Student: The target is a HAD hydrolase-like protein from an unclassified Massilia, possibly just one domain of it: MEVIYFDIGDTLAKAEFADDGKLVFHPLPGAIEALETLAAHRKGIISDPGEGQAAQDKAKAALQAAFGKYFSESALIHWGSKKSTALFEQAIKESGVKGDACLFVGENARERQCAKDAGMRTAATPQQAVQEVAAAPRPQPEQKREL

The starting design is a 94-residue minibinder: QFLSFRAPRRLLRQALRQLRRRRARSGGGDDDDDVSDFTRKLLEKVLRQYRRIRRYRRQAASSSSSAARRRLRRAERRFSNLVDALRQFLGIDQ

This is the structural model for those sequences.
Amino acid sequence: MEVIYFDIGDTLAKAEFADDGKLVFHPLPGAIEALETLAAHRKGIISDPGEGQAAQDKAKAALQAAFGKYFSESALIHWGSKKSTALFEQAIKESGVKGDACLFVGENARERQCAKDAGMRTAATPQQAVQEVAAAPRPQPEQKREL
Amino acid sequence: QFLSFRAPRRLLRQALRQLRRRRARSGGGDDDDDVSDFTRKLLEKVLRQYRRIRRYRRQAASSSSSAARRRLRRAERRFSNLVDALRQFLGIDQ
């Protein structure tokens, strides 16, 4: 398993809106521990914040505040609808790896099916993602080669 | 313009109509998951705040208390902020 994509709402965090309209993510129990256990893996986001750039900006700000140190690759952060394979196919493409080396973590079974249809493996929770990764052979770090 | 909100129901109806149109245009799954979970949570909070304002308006009308009027004004400001956020998460600019 080379890239692990997470949904946010009801997977990593409870989403709430403050009285001023600011979006806030409160980590769910076990979410931070799972992200720390997966520290050596490339991690990304596949999440639907709503329509338009303003929703994405608020979701990005909330993600940075709650989880920013776990999601360092901006190219692995994908906002959009999870109701078809399209966003999952884009996420595979941007990862630079095969779909079966990508894991999508999300509580919604229909969204997991869309990820499977795009060629990803899936887990329902961050805890299950840790178990799935532990069951796969860990890739040996290759020497960094610039060319 | 006043923040006296005769318009909150109109805005909420507009938001709900836009959600329904987007579902129809997407090929008509009757799945309410077409709305993001964040947008749904925000809509629920907006509706709770709207019901609170209705209650506070009745209380302010019946008591003539300055404390009741201040509470109503704070609730109206909070509602305005939440409605602005809802427009952003629905992708509308009106």
């Amino acid at each position: 398993m080379e890239v692990i994509y997470f949904d946010i709402g009801d997977t990593l965090a409870k989403a709430e809106f403050a009285d001023d309209g600011k979006l806030v993510f409160h980590p769910l129990p076990g979410a931070i521990e799972a992200l720390e256990t997966l520290a050596a893996h490339r991690k990304g986001i596949i999440s639907d914040p709503g329509e338009g750039q303003a929703a994405q900006d608020k979701a990005k700000a909330a993600l940075q505040a709650a989880f920013g140190k776990y999601f360092s690759e901006s190219a692995l952060i994908h906002w959009g609808s999870k109701k078809s394979t399209a966003l999952f196919e884009q996420a595979i493409k941007e990862s630079g790896v095969k779909g079966d080396a990508c894991l999508f973590v999300g509580e919604n079974a229909r969204e997991r099916q869309c990820a499977k249809d795009a060629g990803m493996r899936t887990a329902a929770t961050p805890q299950q993602a840790v178990q799935e990764v532990a069951a796969a052979p860990r890739p040996q770090p290759e020497q960094k080669r610039e060319l | 313009q006043f923040l006296s909100f005769r318009a909150p129901r109109r805005l909420l109806r507009q938001a709900l109509r836009q959600l329904r149109r987007r579902r129809a245009r997407s090929g008509g799954g009757d799945d309410d998951d077409d709305v993001s979970d964040f947008t749904r949570k925000l809509l629920e909070k907006v509706l709770r705040q709207y019901r609170r304002i209705r209650r506070y308006r009745r209380q302010a009308a019946s008591s003539s208390s300055s404390a009741a009027r201040r509470r109503l004004r704070r609730a109206e400001r909070r509602f305005s902020n939440l409605v602005d956020a809802l427009r952003q998460f629905l992708g509308i600019d009106q």

How does it sit on the target?

Tutor: Mostly through its second and third helices. The structures and binding outcomes we discuss all come from prediction, not experiment. The binder's Phe38, Leu42 and Phe89 meet a hydrophobic patch that includes the target's Phe17, Leu23 and Pro49. Nearby, the binder's Lys45 and Arg78 form salt bridges with the target's Asp19, and Arg22, in its first helix, rests against the target's Glu51. This design is our initial reference, and any mutant that improves on the reference replaces it.

Student: The binder's Lys41, in helix 2, lies against the target's Ala15. Is binding impaired by K41F?

Tutor: Yes, it's predicted to be impaired. Phe41 still touches Ala15, and the binder's Asn81 gains a hydrogen bond to the backbone of the target's Asp19, but Lys45 loses its salt bridge to that aspartate. The ring finds no new partner, and removing a positive charge may be costly beside this acidic stretch of the target.

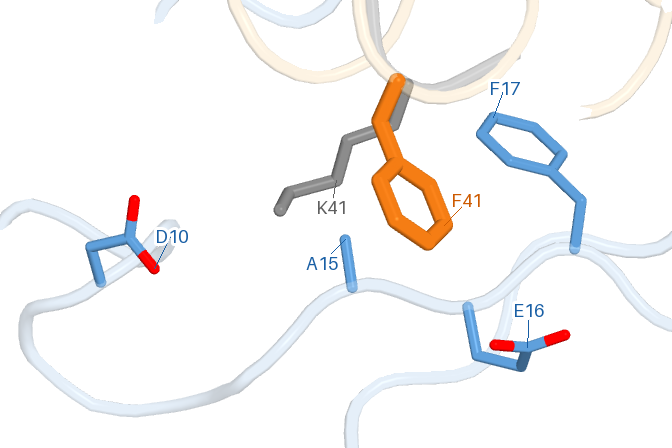
K41F beside the target's Asp10, Ala15, Glu16 and Phe17, with the old side chain in gray, the new one in orange and target residues in blue. Each close-up shows one of several predicted models, with close polar atoms joined by dashes; the text follows the consensus of the predictions, so the two can differ.

Student: Asp33, in a binder loop, makes a backbone hydrogen bond to the target's Lys83. After D33Q, does the binder bind more or less avidly?

Tutor: Apparently neither; predicted binding looks unchanged. Gln33 keeps that bond, as you might expect when it runs through the main chain. The reference stays.

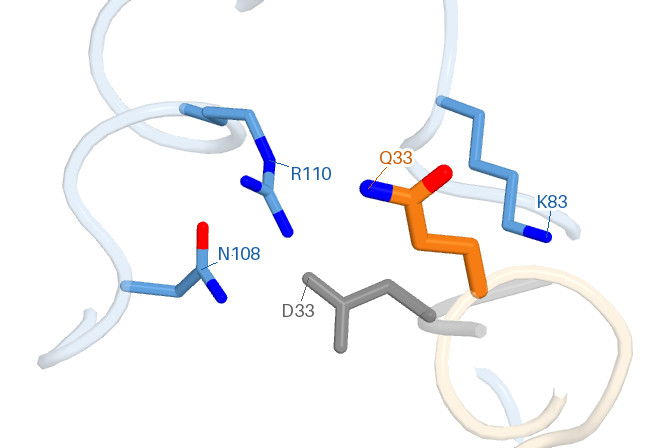
D33Q with the target's Lys83, Asn108 and Arg110.

Student: Asn81, in the binder's helix 3, touches the target's Asp20. Is N81H something I'd regret ordering, binding-wise?

Tutor: Not really; computed binding is about the same. Histidine rests against Asp20 too, so one polar side chain seems to stand in for another, with no gain to carry forward.

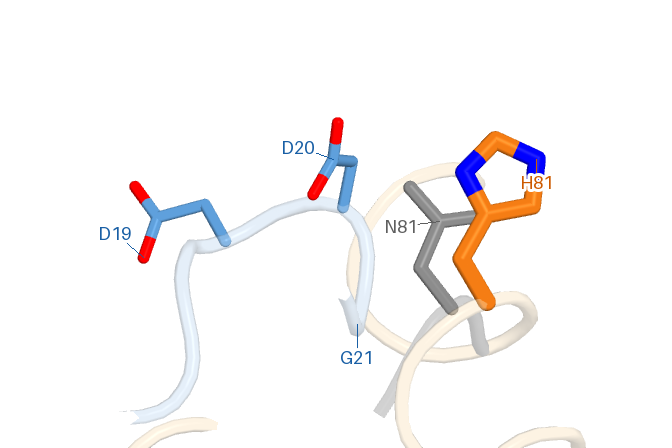
N81H with the target's Asp19, Asp20 and Gly21.

Student: Back to the binder's Asp33 and its backbone bond to the target's Lys83. Does D33G hurt binding?

Tutor: No, modelled binding is essentially unchanged. Gly33 makes no consistent contact with the target, which suggests that the bond to Lys83 contributes little in this design.

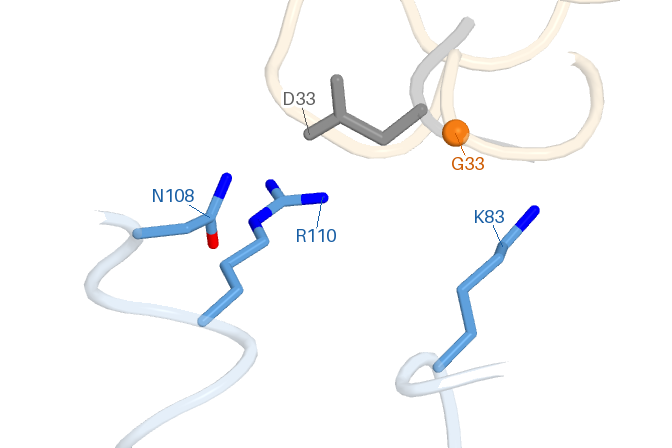
D33G with the target's Lys83, Asn108 and Arg110.

Student: The binder's Leu82, in helix 3, only grazes the target's Ala18, Asp19 and Gly21. Can I order L82I without worrying about losing binding?

Tutor: No, binding is predicted to drop sharply. Ile82 settles against Asp19, while the binder's Phe89 loses its backbone-to-backbone hydrogen bond with the target's Glu51. Isoleucine branches right next to the main chain and suits a helix less well than leucine, so it may shift helix 3 enough to matter two turns away.

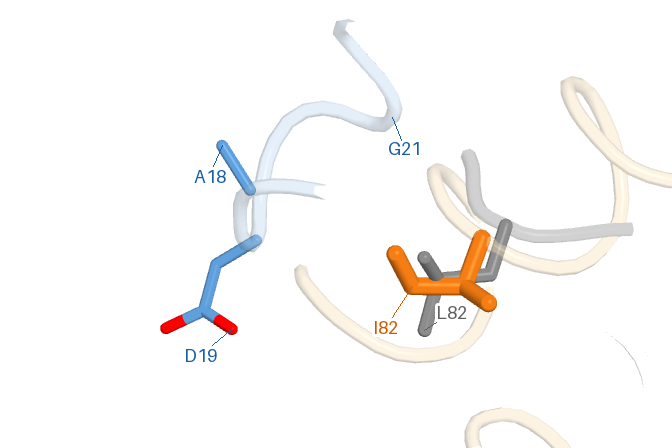
L82I with the target's Ala18, Asp19 and Gly21.

Student: Asp37, in the binder's helix 2, sits close to the target's Asp10, which is also negative. Is binding impaired by D37Y?

Tutor: Not at all; it's predicted to be enhanced. Tyr37 lies against the target's Gly9, Asp10 and Ala15 and hydrogen bonds to Asp10, though the binder's Lys41 gives up its contact with Ala15. The likely benefit is that a repulsion disappears and a broad ring covers more surface. This mutant becomes the reference.

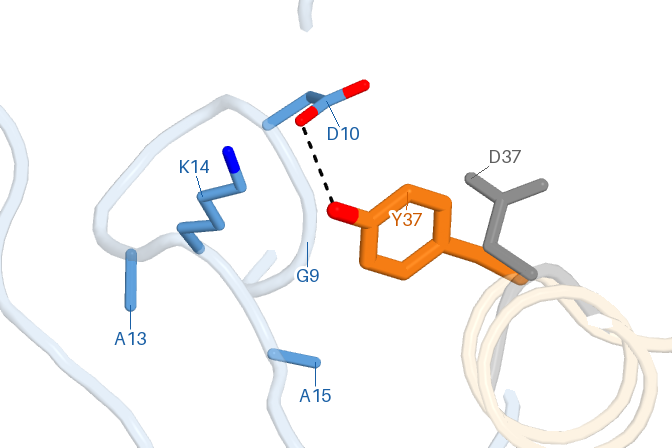
D37Y with the target's Gly9, Asp10, Ala13, Lys14 and Ala15.

Student: The binder's Leu90, in helix 3, just brushes the target's Glu51. After L90S, is binding more or less avid?

Tutor: Less avid, the prediction suggests. Ser90 brushes Glu51 too, so the contacts don't explain it. Perhaps leucine supports the binder's own fold, which a small, polar serine would do less well.

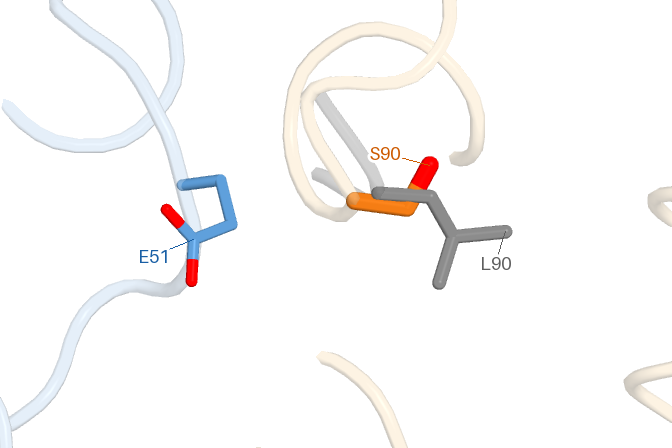
L90S with the target's Glu51.

Student: Gln88, in the same binder helix, leans on the target's Ala54. Would I regret ordering Q88A?

Tutor: Probably; computed binding gets worse. Ala88 only skims the target's Glu51, Ala54 and Ala55. Elsewhere, the binder's Phe38 loses the target's Leu23 and picks up Asp48, while the binder's Lys41 and Lys45 add contacts with the target's Phe17 and Asp19, respectively. Alanine seems too short to rest properly against the target's helix.

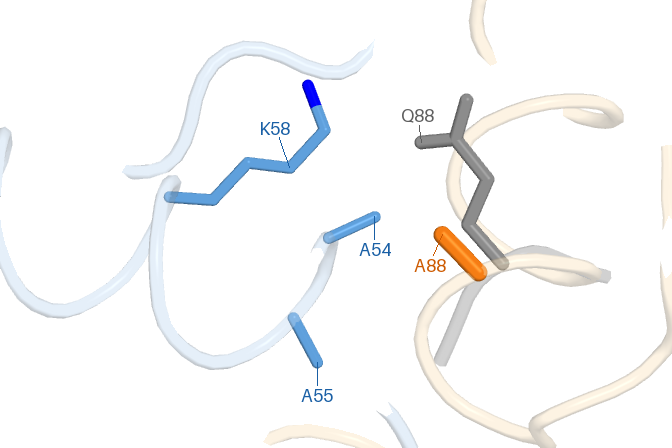
Q88A with the target's Ala54, Ala55 and Lys58.

Student: Next door, the binder's Phe89 contacts the target's Phe17, Pro49, Ala55 and Lys58, and has that backbone bond with Glu51. Does F89Q hurt binding?

Tutor: No, predicted binding is essentially unchanged. Gln89 keeps Phe17, Ala55 and the Glu51 bond, and hydrogen bonds to the backbone of Pro49. The binder's Gln88 also gains a hydrogen bond to the target's Lys58. These polar contacts may offset the lost ring. The reference keeps Phe89.

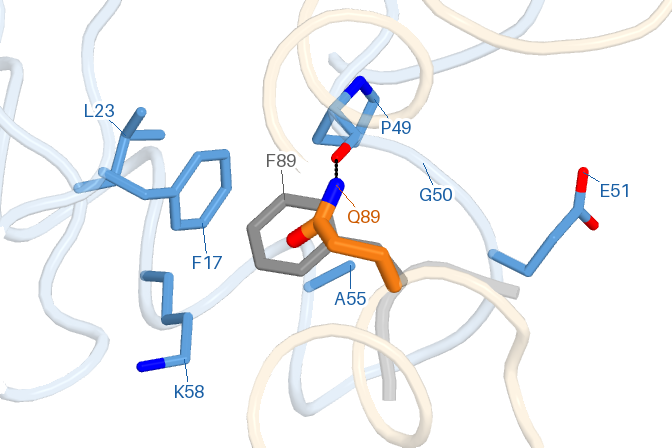
F89Q with the target's Phe17, Pro49, Glu51, Ala55 and Lys58.

Student: In the current reference, the binder's Asp33 has a salt bridge with the target's Arg110 as well as its backbone bond to Lys83. Can I order D33E without worrying about losing binding?

Tutor: No, the prediction is that binding drops. Glu33 keeps both interactions, and the binder's Lys45 adds contact with the target's Asp19, so the contacts offer no explanation. Nor can we simply blame length, since glutamine was tolerated here, albeit before D37Y.

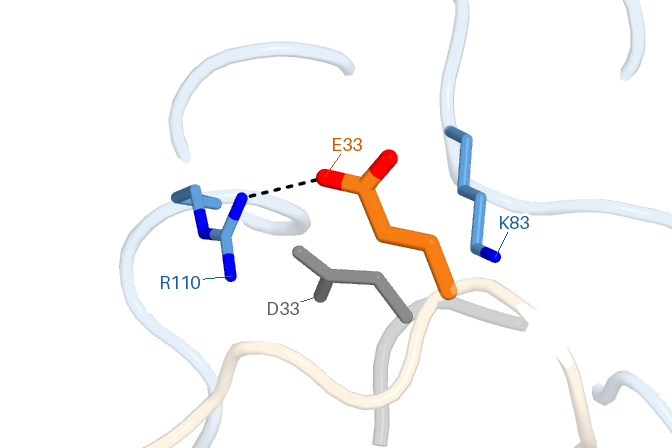
D33E with the target's Lys83 and Arg110.

Student: Take the binder's Phe89 again, among the target's Phe17, Pro49, Ala55 and Lys58 and bonded to the Glu51 backbone. Is binding impaired by F89Y?

Tutor: Yes, it's impaired in the model. Tyr89 retains Phe17, Ala55 and Lys58 but loses Pro49 and the Glu51 bond. The binder's Lys41 and Lys45 gain contacts along the target's Phe17 to Asp19, yet Arg78 loses its salt bridge with Asp19. The added hydroxyl may be hard to accommodate, nudging helix 3 out of place.

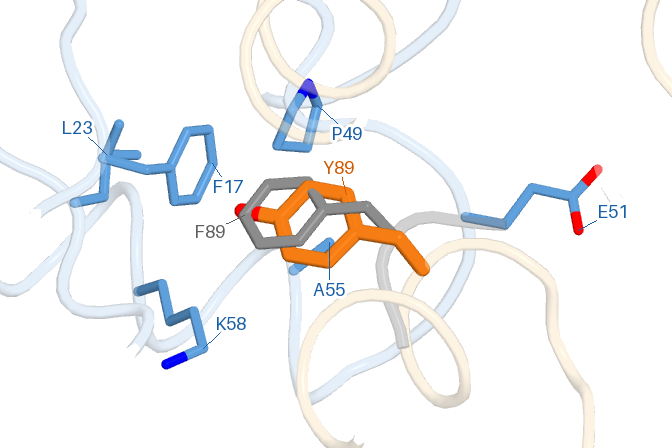
F89Y with the target's Phe17, Pro49, Glu51, Ala55 and Lys58.

Student: The binder's Lys45, in helix 2, lies along the target's Phe17, hydrogen bonds to its backbone and forms a salt bridge with Asp19. After K45Y, does the binder bind more or less avidly?

Tutor: Much less avidly, according to the prediction. Tyr45 touches the target's Glu16 and Phe17 but makes neither polar interaction. The binder's Asn81 gains a hydrogen bond to the Asp19 backbone, which apparently can't compensate. Lysine's charged tip can serve both a backbone carbonyl and a carboxylate, a job that a neutral ring seems unable to do.

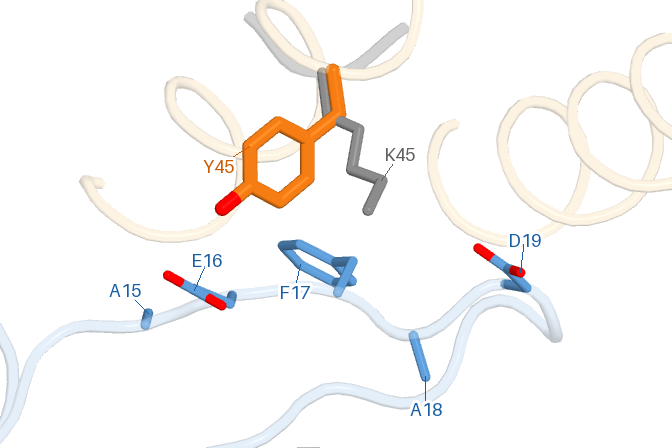
K45Y with the target's Glu16, Phe17, Ala18 and Asp19.

Student: Arg78, in the binder's helix 3, also touches the target's Asp19 and forms a salt bridge with it. Is R78Q an order I'd regret?

Tutor: Probably; binding is expected to get worse. Gln78 still touches Asp19, but the salt bridge is gone. That points to the charge as the useful part of this contact.

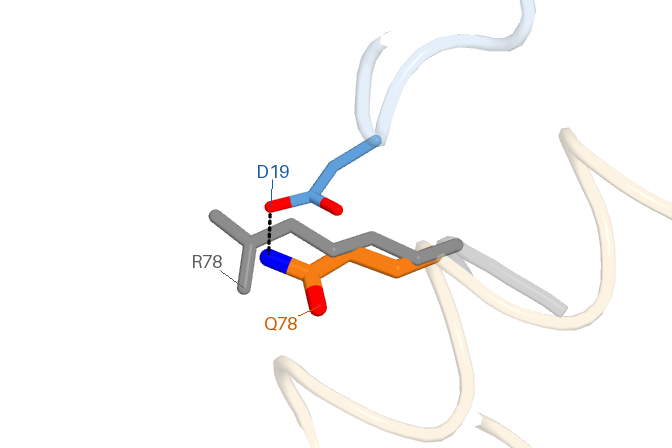
R78Q with the target's Asp19.

Student: The binder's Tyr37 covers the target's Gly9, Asp10 and Ala15 and hydrogen bonds to Asp10. Does Y37F hurt binding?

Tutor: No, computed binding barely moves. Phe37 stays against Gly9 and Asp10, without the hydrogen bond or the Ala15 contact. So the gain from D37Y probably owes more to the ring, the removal of the negative charge, or both, than to the hydroxyl. Tyr37 stays in the reference.

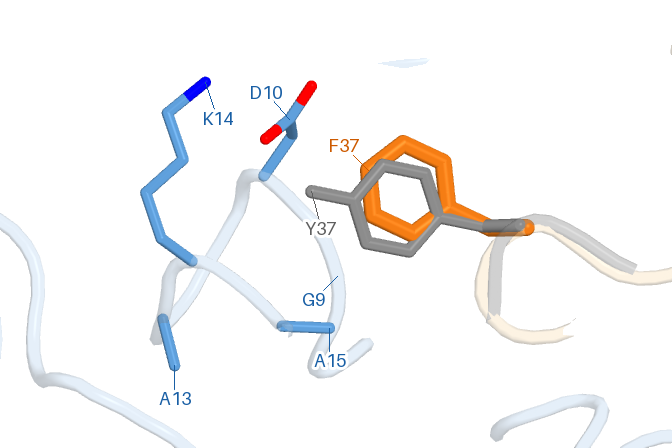
Y37F with the target's Gly9, Asp10 and Ala15.

Student: The binder's Phe89 still has the target's Phe17, Pro49, Ala55 and Lys58 around it, plus the Glu51 backbone bond. Can I order F89I without worrying about losing binding?

Tutor: No, modelled binding drops. Ile89 keeps Ala55, Lys58 and the Glu51 bond but loses Phe17 and Pro49. That's despite new hydrogen bonds from the binder's Gln88 to the target's Lys58, and from the binder's Asn81 to the target's Asp19 backbone. A short, branched side chain probably can't reach across to Phe17.

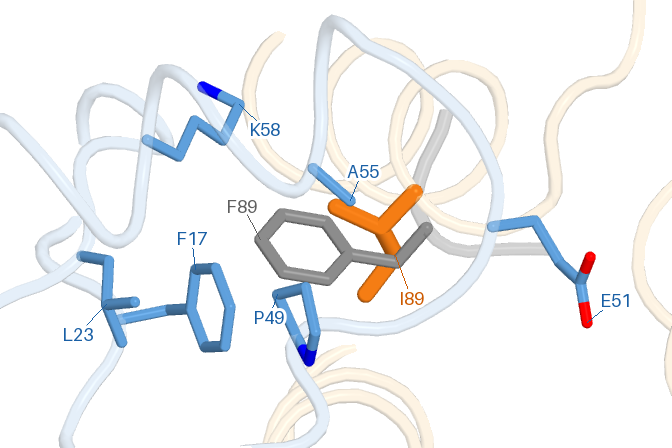
F89I with the target's Phe17, Pro49, Glu51, Ala55 and Lys58.

Student: From the same Phe89, with those same contacts, is binding impaired by F89M?

Tutor: Not at all; the prediction shows it enhanced, and this mutant becomes the reference. Met89 keeps the target's Phe17, Ala55 and the Glu51 bond, though not Pro49 or Lys58. The binder's Lys45 no longer lies along Phe17, while Gln88 now touches and hydrogen bonds to the target's Lys58. That bond also appears with glutamine and isoleucine at 89, so it can't be the whole reason. Methionine plausibly combines glutamine's flexible reach with a hydrophobic character better suited to Phe17 and Ala55.

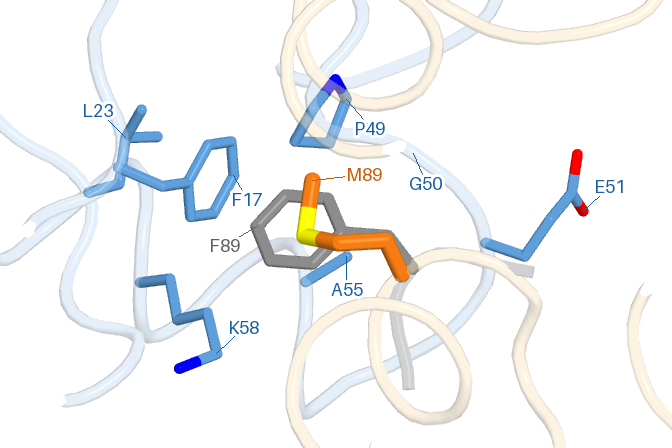
F89M with the target's Phe17, Pro49, Glu51, Ala55 and Lys58.

Student: Which design comes out best overall?

Tutor: The one carrying D37Y and F89M. It's predicted to bind far better than the starting design, with a confidently modelled interface. Its sequence is: QFLSFRAPRRLLRQALRQLRRRRARSGGGDDDDDVSYFTRKLLEKVLRQYRRIRRYRRQAASSSSSAARRRLRRAERRFSNLVDALRQMLGIDQ

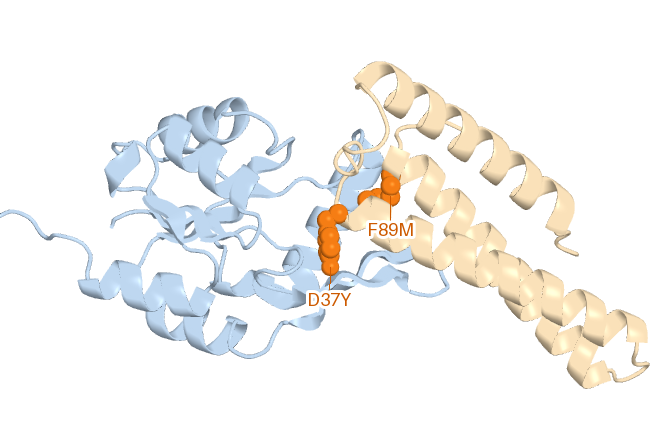
The whole final complex, with the target in pale blue, the binder in pale orange and the side chains changed by D37Y and F89M as orange spheres.

Student: So what does this target want from a binder?

Tutor: The predictions favor a hydrophobic center with positive charge beside it. The binder's Phe38 and Leu42 cover the patch around the target's Phe17, though neither is varied here. Lys45 and Arg78 supply the charge for the target's Asp19. Position 37 does well with an uncharged aromatic ring over the target's Gly9 and Asp10. Position 89 does best with methionine, which reaches the target's Phe17 and Ala55 while keeping the backbone bond to Glu51, and Gln88 offers the length to reach the target's Ala54 and Lys58.

The predictions argue against an acid facing the target's Asp10, neutral replacements for the binder's Lys45 or Arg78, phenylalanine at 41, alanine at 88, and tyrosine or isoleucine at 89. Position 81 accepts histidine, and 33 accepts glutamine or glycine in the starting design, though glutamate costs predicted binding alongside Tyr37. They also favor keeping Leu82 and Leu90, which hardly touch the target but may hold helix 3 in position.